# A helical minibinder against a winged helix-turn-helix protein

Our target is a winged helix-turn-helix domain-containing protein, or possibly one domain of it: MSSKNTDEVFELAEMYAVLAARNPDVYTDVYTHWNNQAQKLEHKGWKKMSGKTQHDKIMQHLKKAGSITVREAMLEYSIQSLTKRIQELREMGHNIVSKVKFHPVTGQKYTRYSLS

Our starting design is a minibinder of 94 residues: SIEEAVEEVRQAYEVFEIVAGIVLEEAKEPETKRLIREIIEEAERTYRALMRKYEKYRAGKPVPLSEEMIYAYFMLIVTDIADILRIRRRIKAQ

The two are predicted to dock like this:
Amino acid sequence: MSSKNTDEVFELAEMYAVLAARNPDVYTDVYTHWNNQAQKLEHKGWKKMSGKTQHDKIMQHLKKAGSITVREAMLEYSIQSLTKRIQELREMGHNIVSKVKFHPVTGQKYTRYSLS
Amino acid sequence: SIEEAVEEVRQAYEVFEIVAGIVLEEAKEPETKRLIREIIEEAERTYRALMRKYEKYRAGKPVPLSEEMIYAYFMLIVTDIADILRIRRRIKAQ
Repeated sequence: MSSKNTDEVFELAEMYAVLAARNPDVYTDVYTHWNNQAQKLEHKGWKKMSGKTQHDKIMQHLKKAGSITVREAMLEYSIQSLTKRIQELREMGHNIVSKVKFHPVTGQKYTRYSLS
Repeated sequence: SIEEAVEEVRQAYEVFEIVAGIVLEEAKEPETKRLIREIIEEAERTYRALMRKYEKYRAGKPVPLSEEMIYAYFMLIVTDIADILRIRRRIKAQ
């Protein structure tokens, strides 16, 4: 448990928040750095996840968590093209619905996918 | 080092948990509480995603992980802190 009082923890939070303003393209940075590391590992014999394996991860996540977004797929499973994987899963006969959502703070639109 | 970078994320996440919990208690409106809970769930998923990669790294398994990647996770967490602080300012303006 933190021993800091309320004022101290919000001062720390404000210092962290200043850093947030300096890097507006965080998701692009995650993609870039992941791809660079994956390329280095492939030269050492590591194999990137196959499309079939990506489908399995998505289906397991949908069954367990109920839904998935592009951000969640990228962060949790390093899946770069969720939209394409969802299209492929639909072609395979999985009933997946798309729901438009809005980010709770920024208002940005995004899509949340779930089993129907 | 990778270990030091992960520790920086853990410390930021600890601050996030504390301030988000306080702001959740301060919020009176159910819609505002739902908004805060969504941010909390998002931050937790982000942190867990990093920690799963770190666990593989600690086990000696080949996993794409670098200090640069970890810094990107750190930036996601500090963004969530900023979102919580923005909500708090709205609550206090009411």

The binder's first helix lies along the target's helical stretch from V9 to Y16. Its second helix faces the target's R71 to E76 and the loop carrying P104 and V105. A connecting loop passes the target's W46, and the third helix runs across the target's H33, Y27, Y16 and F10.

All the structures and binding effects we discuss are computed, and none is measured. Each round makes substitutions in the baseline, meaning the best binder so far, and compares the result with it.

## The central surface and its edges

With V23M+A72N in round 1, association with the target is predicted to deteriorate. In the baseline, the binder's V23 on helix 1 rests against the target's F10, and its A72 on helix 3 against the target's V30. The variant has no reliable modelled pose. Asparagine may be too polar for that spot, but we cannot separate its effect from the methionine's.

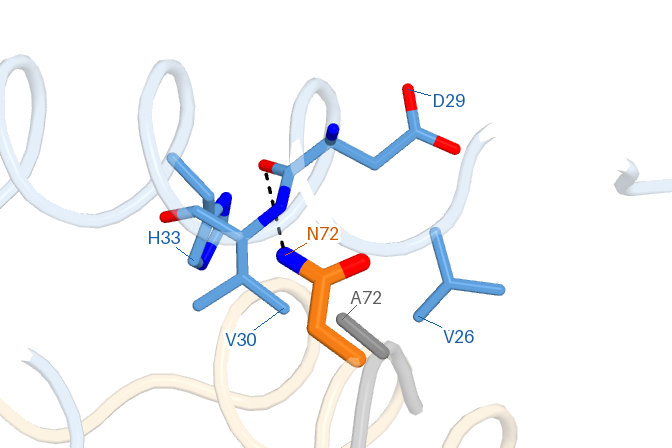
A72N with the target's V26, D29, V30 and H33, showing the old side chain in gray, the new one in orange and target residues in blue. These views use one predicted model apiece and draw its polar contacts as dashes; the discussion ignores those that don't recur across predictions.

Round 2 evaluates L65Y+R89A, and this binder is predicted to bind more weakly than the baseline. The binder's loop residue L65 only grazes the target's Q37, while its R89 on helix 3 forms a salt bridge with the target's E14. Alanine cannot make that bridge, a plausible cost, although the pose is too uncertain to tell what the tyrosine does.

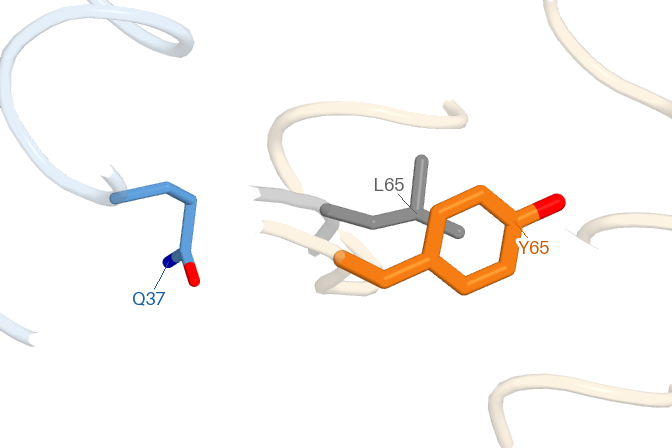
L65Y beside the target's Q37.

In round 3, A72I+V78L greatly strengthens predicted binding. Both positions are on helix 3. Where alanine touched the target's V30, isoleucine reaches its H33 and W34. Leucine keeps valine's contact with the target's Y16 and trades A20 for L19. Nearby, the binder's E68 shifts from the target's H33 to Q37, and its P64 leaves the target's W34.

Larger hydrocarbon side chains probably fill this largely nonpolar surface better, though the credit belongs to the pair. We carry both forward.

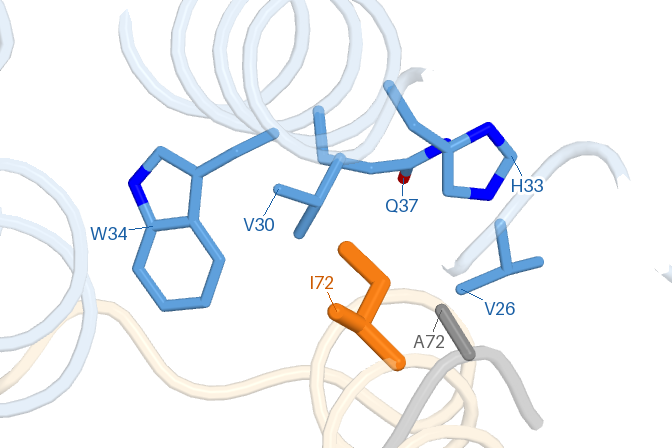
A72I with the target's V26, V30, H33, W34 and Q37.

## Around the target's E72, V105 and F10

Taken on its own, R45E in round 4 appears to disfavor predicted binding strongly. The binder's R45, on helix 2, lies against the target's E72 and forms a salt bridge with it, despite the like charge of the target's R112 nearby. Glutamate keeps no lasting contact. The binder's K53 also loses its hydrogen bond to the target's L75 backbone, and a new bridge from the binder's D80 to the target's R71 does not compensate. We infer that complementing the target's E72 matters more than avoiding its R112.

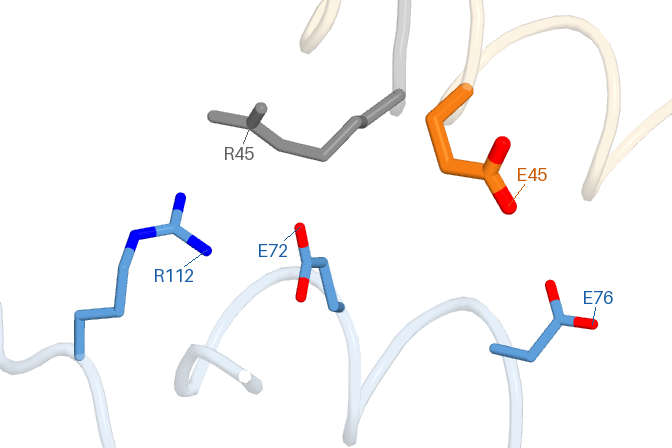
R45E with the target's E72, E76 and R112.

If the binder is given D83H, as in round 5, it is expected to bind the target better. This helix 3 position touches the target's V105 both before and after, so the contacts do not explain the gain. A mostly neutral ring may suit that nonpolar neighbor better than a carboxylate does. H83 joins the baseline.

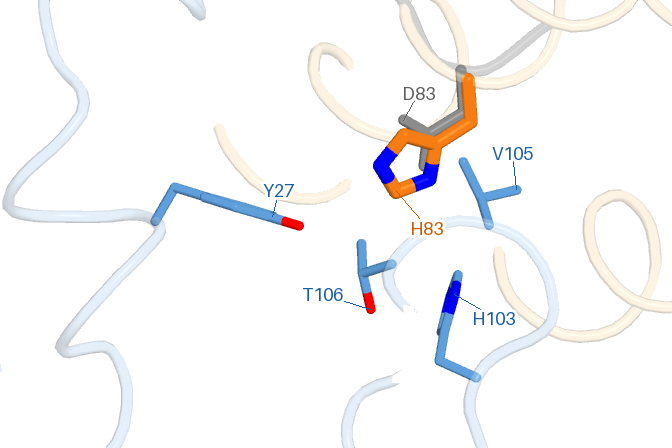
D83H with the target's Y27, H103, V105 and T106.

With Q11K+R88Y in round 6, the modelled association seems to improve. Position 11 on helix 1 only brushes the target's Y16, as either glutamine or lysine. Position 88 on helix 3 stays against the target's F10, now offering an aromatic ring in place of a charged chain. That pairing could help, but neither substitution is tested alone. We keep both.

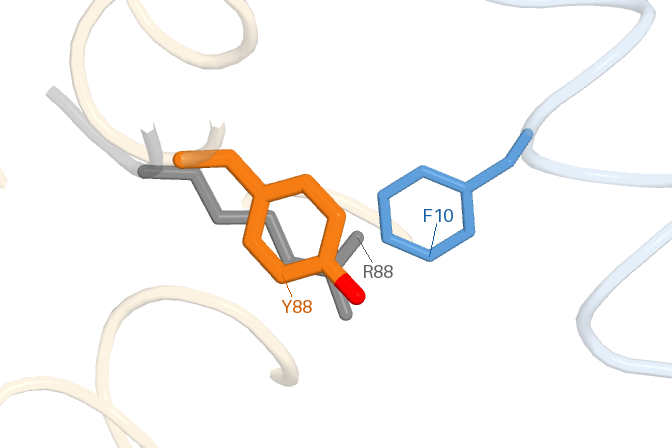
R88Y beside the target's F10.

Round 7 evaluates K53V+H83Y, and predicted binding is much weaker than the baseline's. The binder's K53, on helix 2, hydrogen-bonds to the target's S78 and L75 backbone. Valine's side chain can do neither, and it loses touch with the target. The binder's H83 now sits against the target's Y27 as well as V105, whereas tyrosine keeps V105 and swaps Y27 for H103 and T106. Either the lost hydrogen bonds or the displaced ring could be responsible.

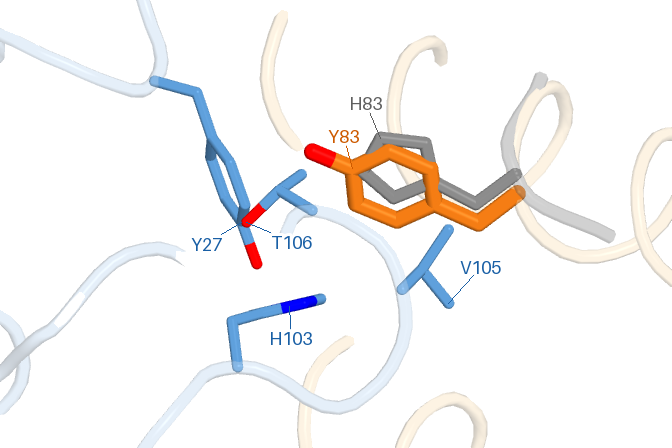
H83Y with the target's Y27, H103, V105 and T106.

In round 8, I18L+H83M sharply weakens predicted binding. The binder's I18 on helix 1 meets the target's V9, and leucine moves its branch point. Methionine replaces the ring beside the target's Y27 and V105 with a flexible chain. Shape may matter at either site, but without a dependable pose we cannot say which.

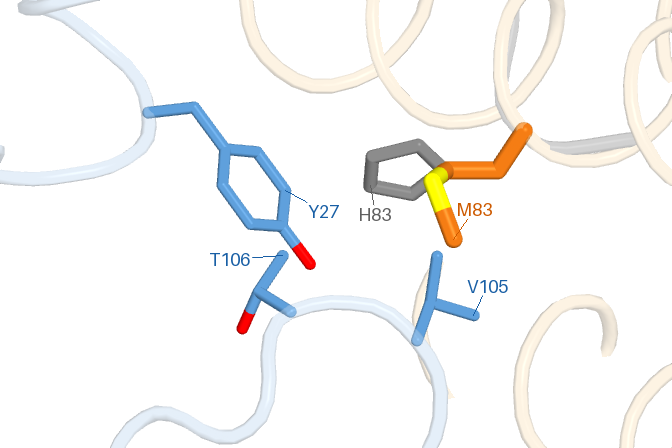
H83M laid onto the earlier design's pose, with the target's Y27, V105 and T106.

## Helix 2 beside the target's L75 and E76

As a pair, E14K+A49L in round 9 appears strongly unfavorable for predicted binding. The binder's E14 on helix 1 has no persistent target contact, while its A49 on helix 2 sits against the target's L75 and E76. The variant's placement is uncertain. Leucine may crowd a space that fits a methyl group, though the charge reversal could also contribute.

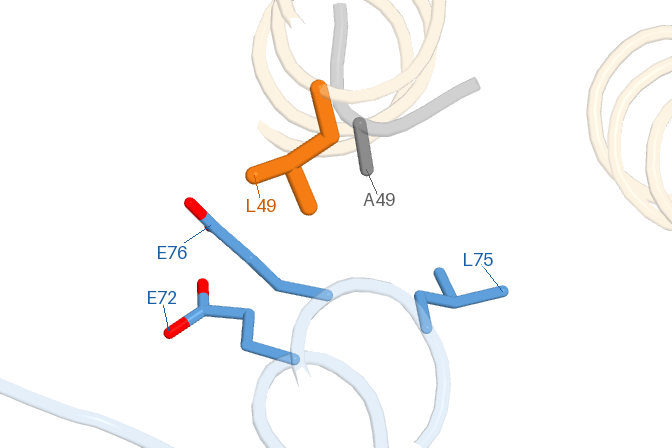
A49L with the target's E72, L75 and E76.

If the binder is given R52Y in round 10, it is expected to bind far worse. The binder's R52 lies along the target's E76 and forms a salt bridge with it. Tyrosine has no positive charge, and the complex no longer settles into a trustworthy pose. Since this substitution comes alone, it suggests that the charge pair is important.

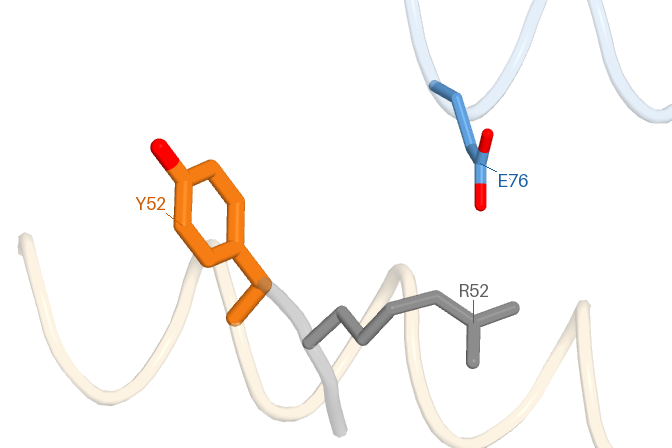
R52Y beside the target's E76.

With A49M+Y71Q in round 11, the modelled association seems to deteriorate badly, and the pose is unresolved. Methionine adds bulk against the target's L75 and E76, while glutamine replaces a helix 3 tyrosine that hydrogen-bonds to the target's N23. Crowding at binder position 49 would fit both leucine and methionine, but each comes with another substitution.

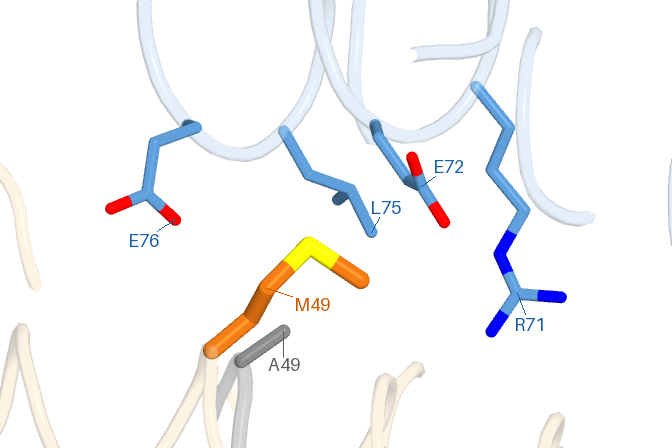
A49M with the target's R71, E72, L75 and E76.

## Nonpolar contacts of helices 1 and 3

Round 12 evaluates A12L+F74L, which is predicted to bind more weakly than the baseline. The binder's A12 on helix 1 and F74 on helix 3 both touch the target's Y16. Leucine at 12 keeps that contact, but leucine at 74 loses it, and the binder's L78 slips off the target's L19. Losing the contact between aromatic rings is a plausible cause, though it is not isolated.

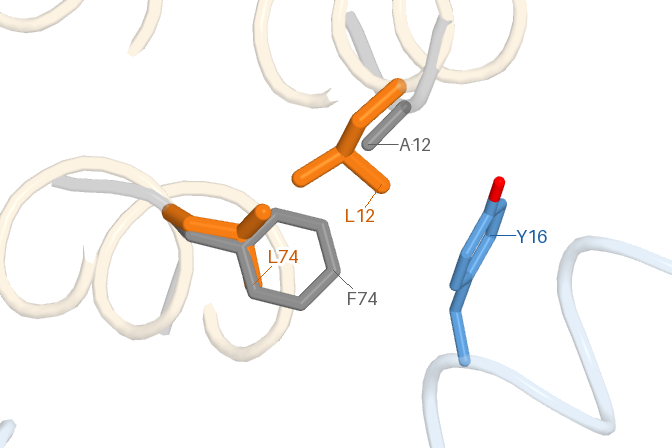
A12L+F74L beside the target's Y16.

In round 13, L78M leaves predicted binding about unchanged. Methionine meets the target's Y16 and L19 just as leucine does, although the binder's L35 and E42 lose packing against the target's V105 and Y27, respectively. Either of these similarly sized nonpolar side chains seems to serve, and the baseline keeps leucine.

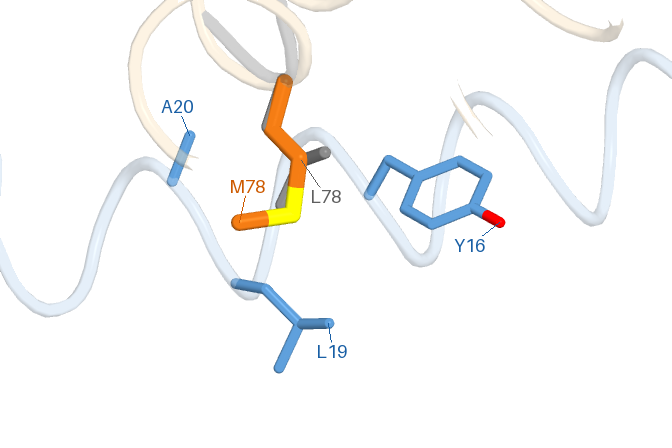
L78M with the target's Y16, L19 and A20.

Taken together, K11L+L76I in round 14 appears to disfavor predicted binding strongly. Binder position 11 still only skims the target's Y16. On helix 3, the binder's L76 nestles among the target's Y27, V30, R71 and L75, but isoleucine retains only V30 and L75. The binder's E42 also loses a hydrogen bond to the target's H103. Branching closer to the backbone may spoil the fit at 76, though losing the lysine could matter too.

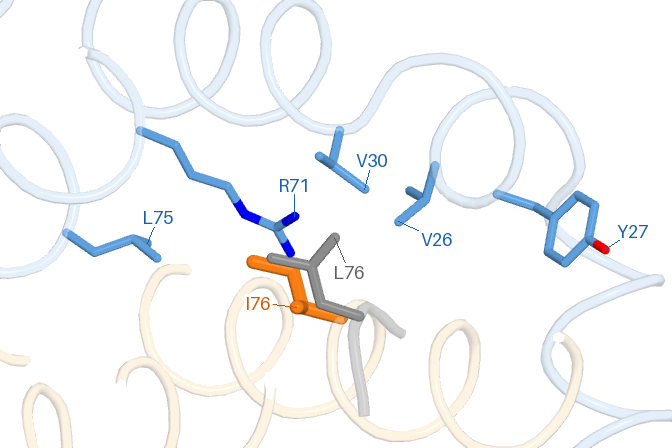
L76I with the target's V26, Y27, V30, R71 and L75.

If the binder is given V23L in round 15, it is expected to bind about the same. Leucine preserves the contact with the target's F10, while the binder's V19 and L35 lose touch with the target's V9 and V105, respectively. The extra carbon brings no evident benefit, so valine stays. This tolerance hints that A72N is the costlier substitution in round 1, although leucine is not methionine.

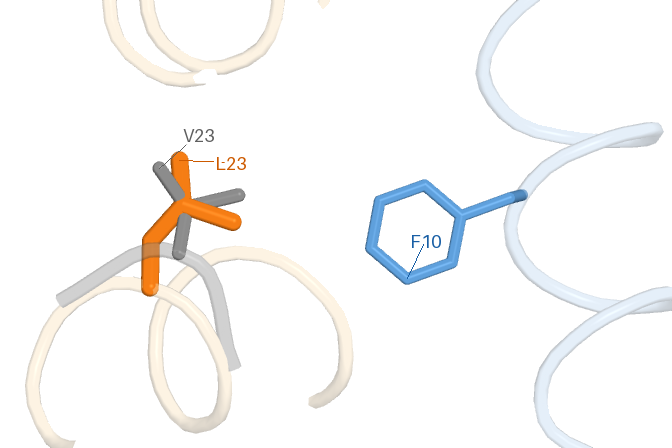
V23L beside the target's F10.

## Helices 2 and 3 around the target's Y27 and L75

With K53Y+H83I in round 16, association is predicted to deteriorate severely. Tyrosine replaces the lysine that hydrogen-bonds to the target's L75 backbone and S78, and isoleucine replaces the ring against its Y27 and V105. No credible pose emerges to show the new contacts. As in round 7, both positions change at once, so we cannot divide the loss between them.

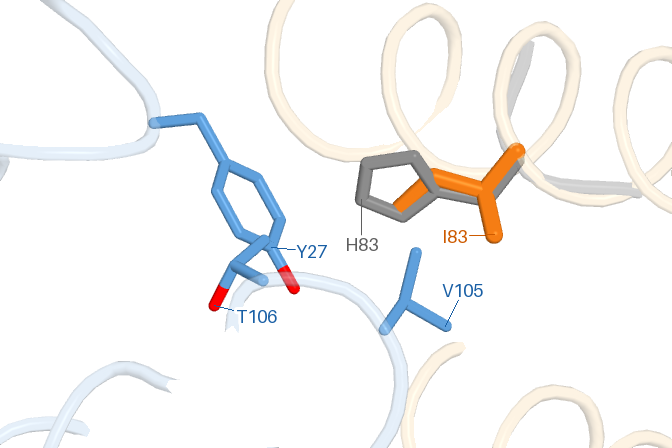
H83I laid onto the earlier design's pose, with the target's Y27, V105 and T106.

Round 17 evaluates R52E+L76Y, and this binder is predicted to bind far more weakly than the baseline. Glutamate at 52 gives up the salt bridge and offers a like charge to the target's E76. Tyrosine at 76 keeps the target's Y27, R71 and L75 but loses V30. The binder's L35, E38 and I39 also lose contacts with the target's P104–V105 loop. The result agrees with R52Y in suggesting a need for positive charge at 52, though the bulkier ring may add to the cost.

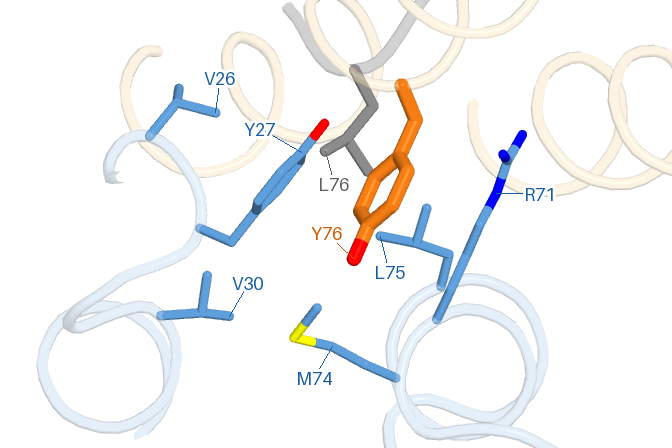
L76Y with the target's V26, Y27, V30, R71, M74 and L75.

## What this target wants from a binder

The best design comes from round 6 and carries Q11K+A72I+V78L+D83H+R88Y: SIEEAVEEVRKAYEVFEIVAGIVLEEAKEPETKRLIREIIEEAERTYRALMRKYEKYRAGKPVPLSEEMIYIYFMLILTDIAHILRIYRRIKAQ

It is predicted to bind far better than the starting design, and its interface is modelled with confidence.

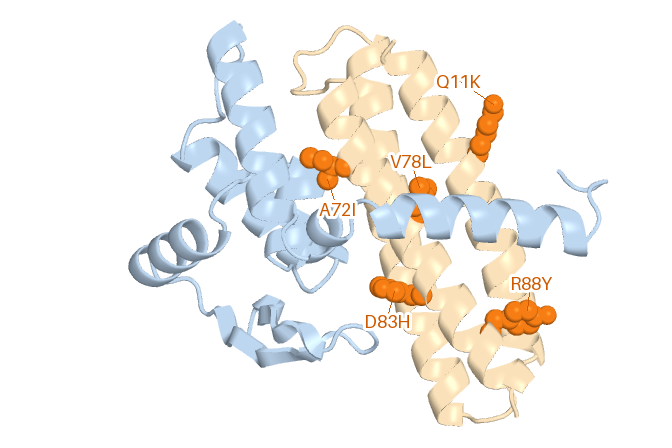
The whole final complex, with the target in pale blue, the binder in pale orange and side chains that differ from the start as orange spheres.

On the binder's helix 3, the predictions favor well-fitted nonpolar side chains: isoleucine at 72 against the target's H33 and W34, leucine at 76 between its Y27 and L75, and leucine or methionine at 78 against its Y16 and L19. They also favor rings, with the binder's F74 at the target's Y16, H83 at its Y27 and V105, and Y88 at its F10. On helix 1, valine or leucine serves at 23.

On helix 2, the predictions favor the binder's R45 and R52 opposite the target's E72 and E76, and substitutions tested alone support both. More tentatively, they favor a small residue at 49 and keeping the polar links from the binder's K53 to the target's L75 and S78, from Y71 to the target's N23, and from R89 to the target's E14.

Above all, the predictions argue against removing or reversing those helix 2 positive charges. Paired substitutions add weaker warnings against bulk at binder position 49, asparagine at 72, and replacing the leucine at 76 or the histidine at 83.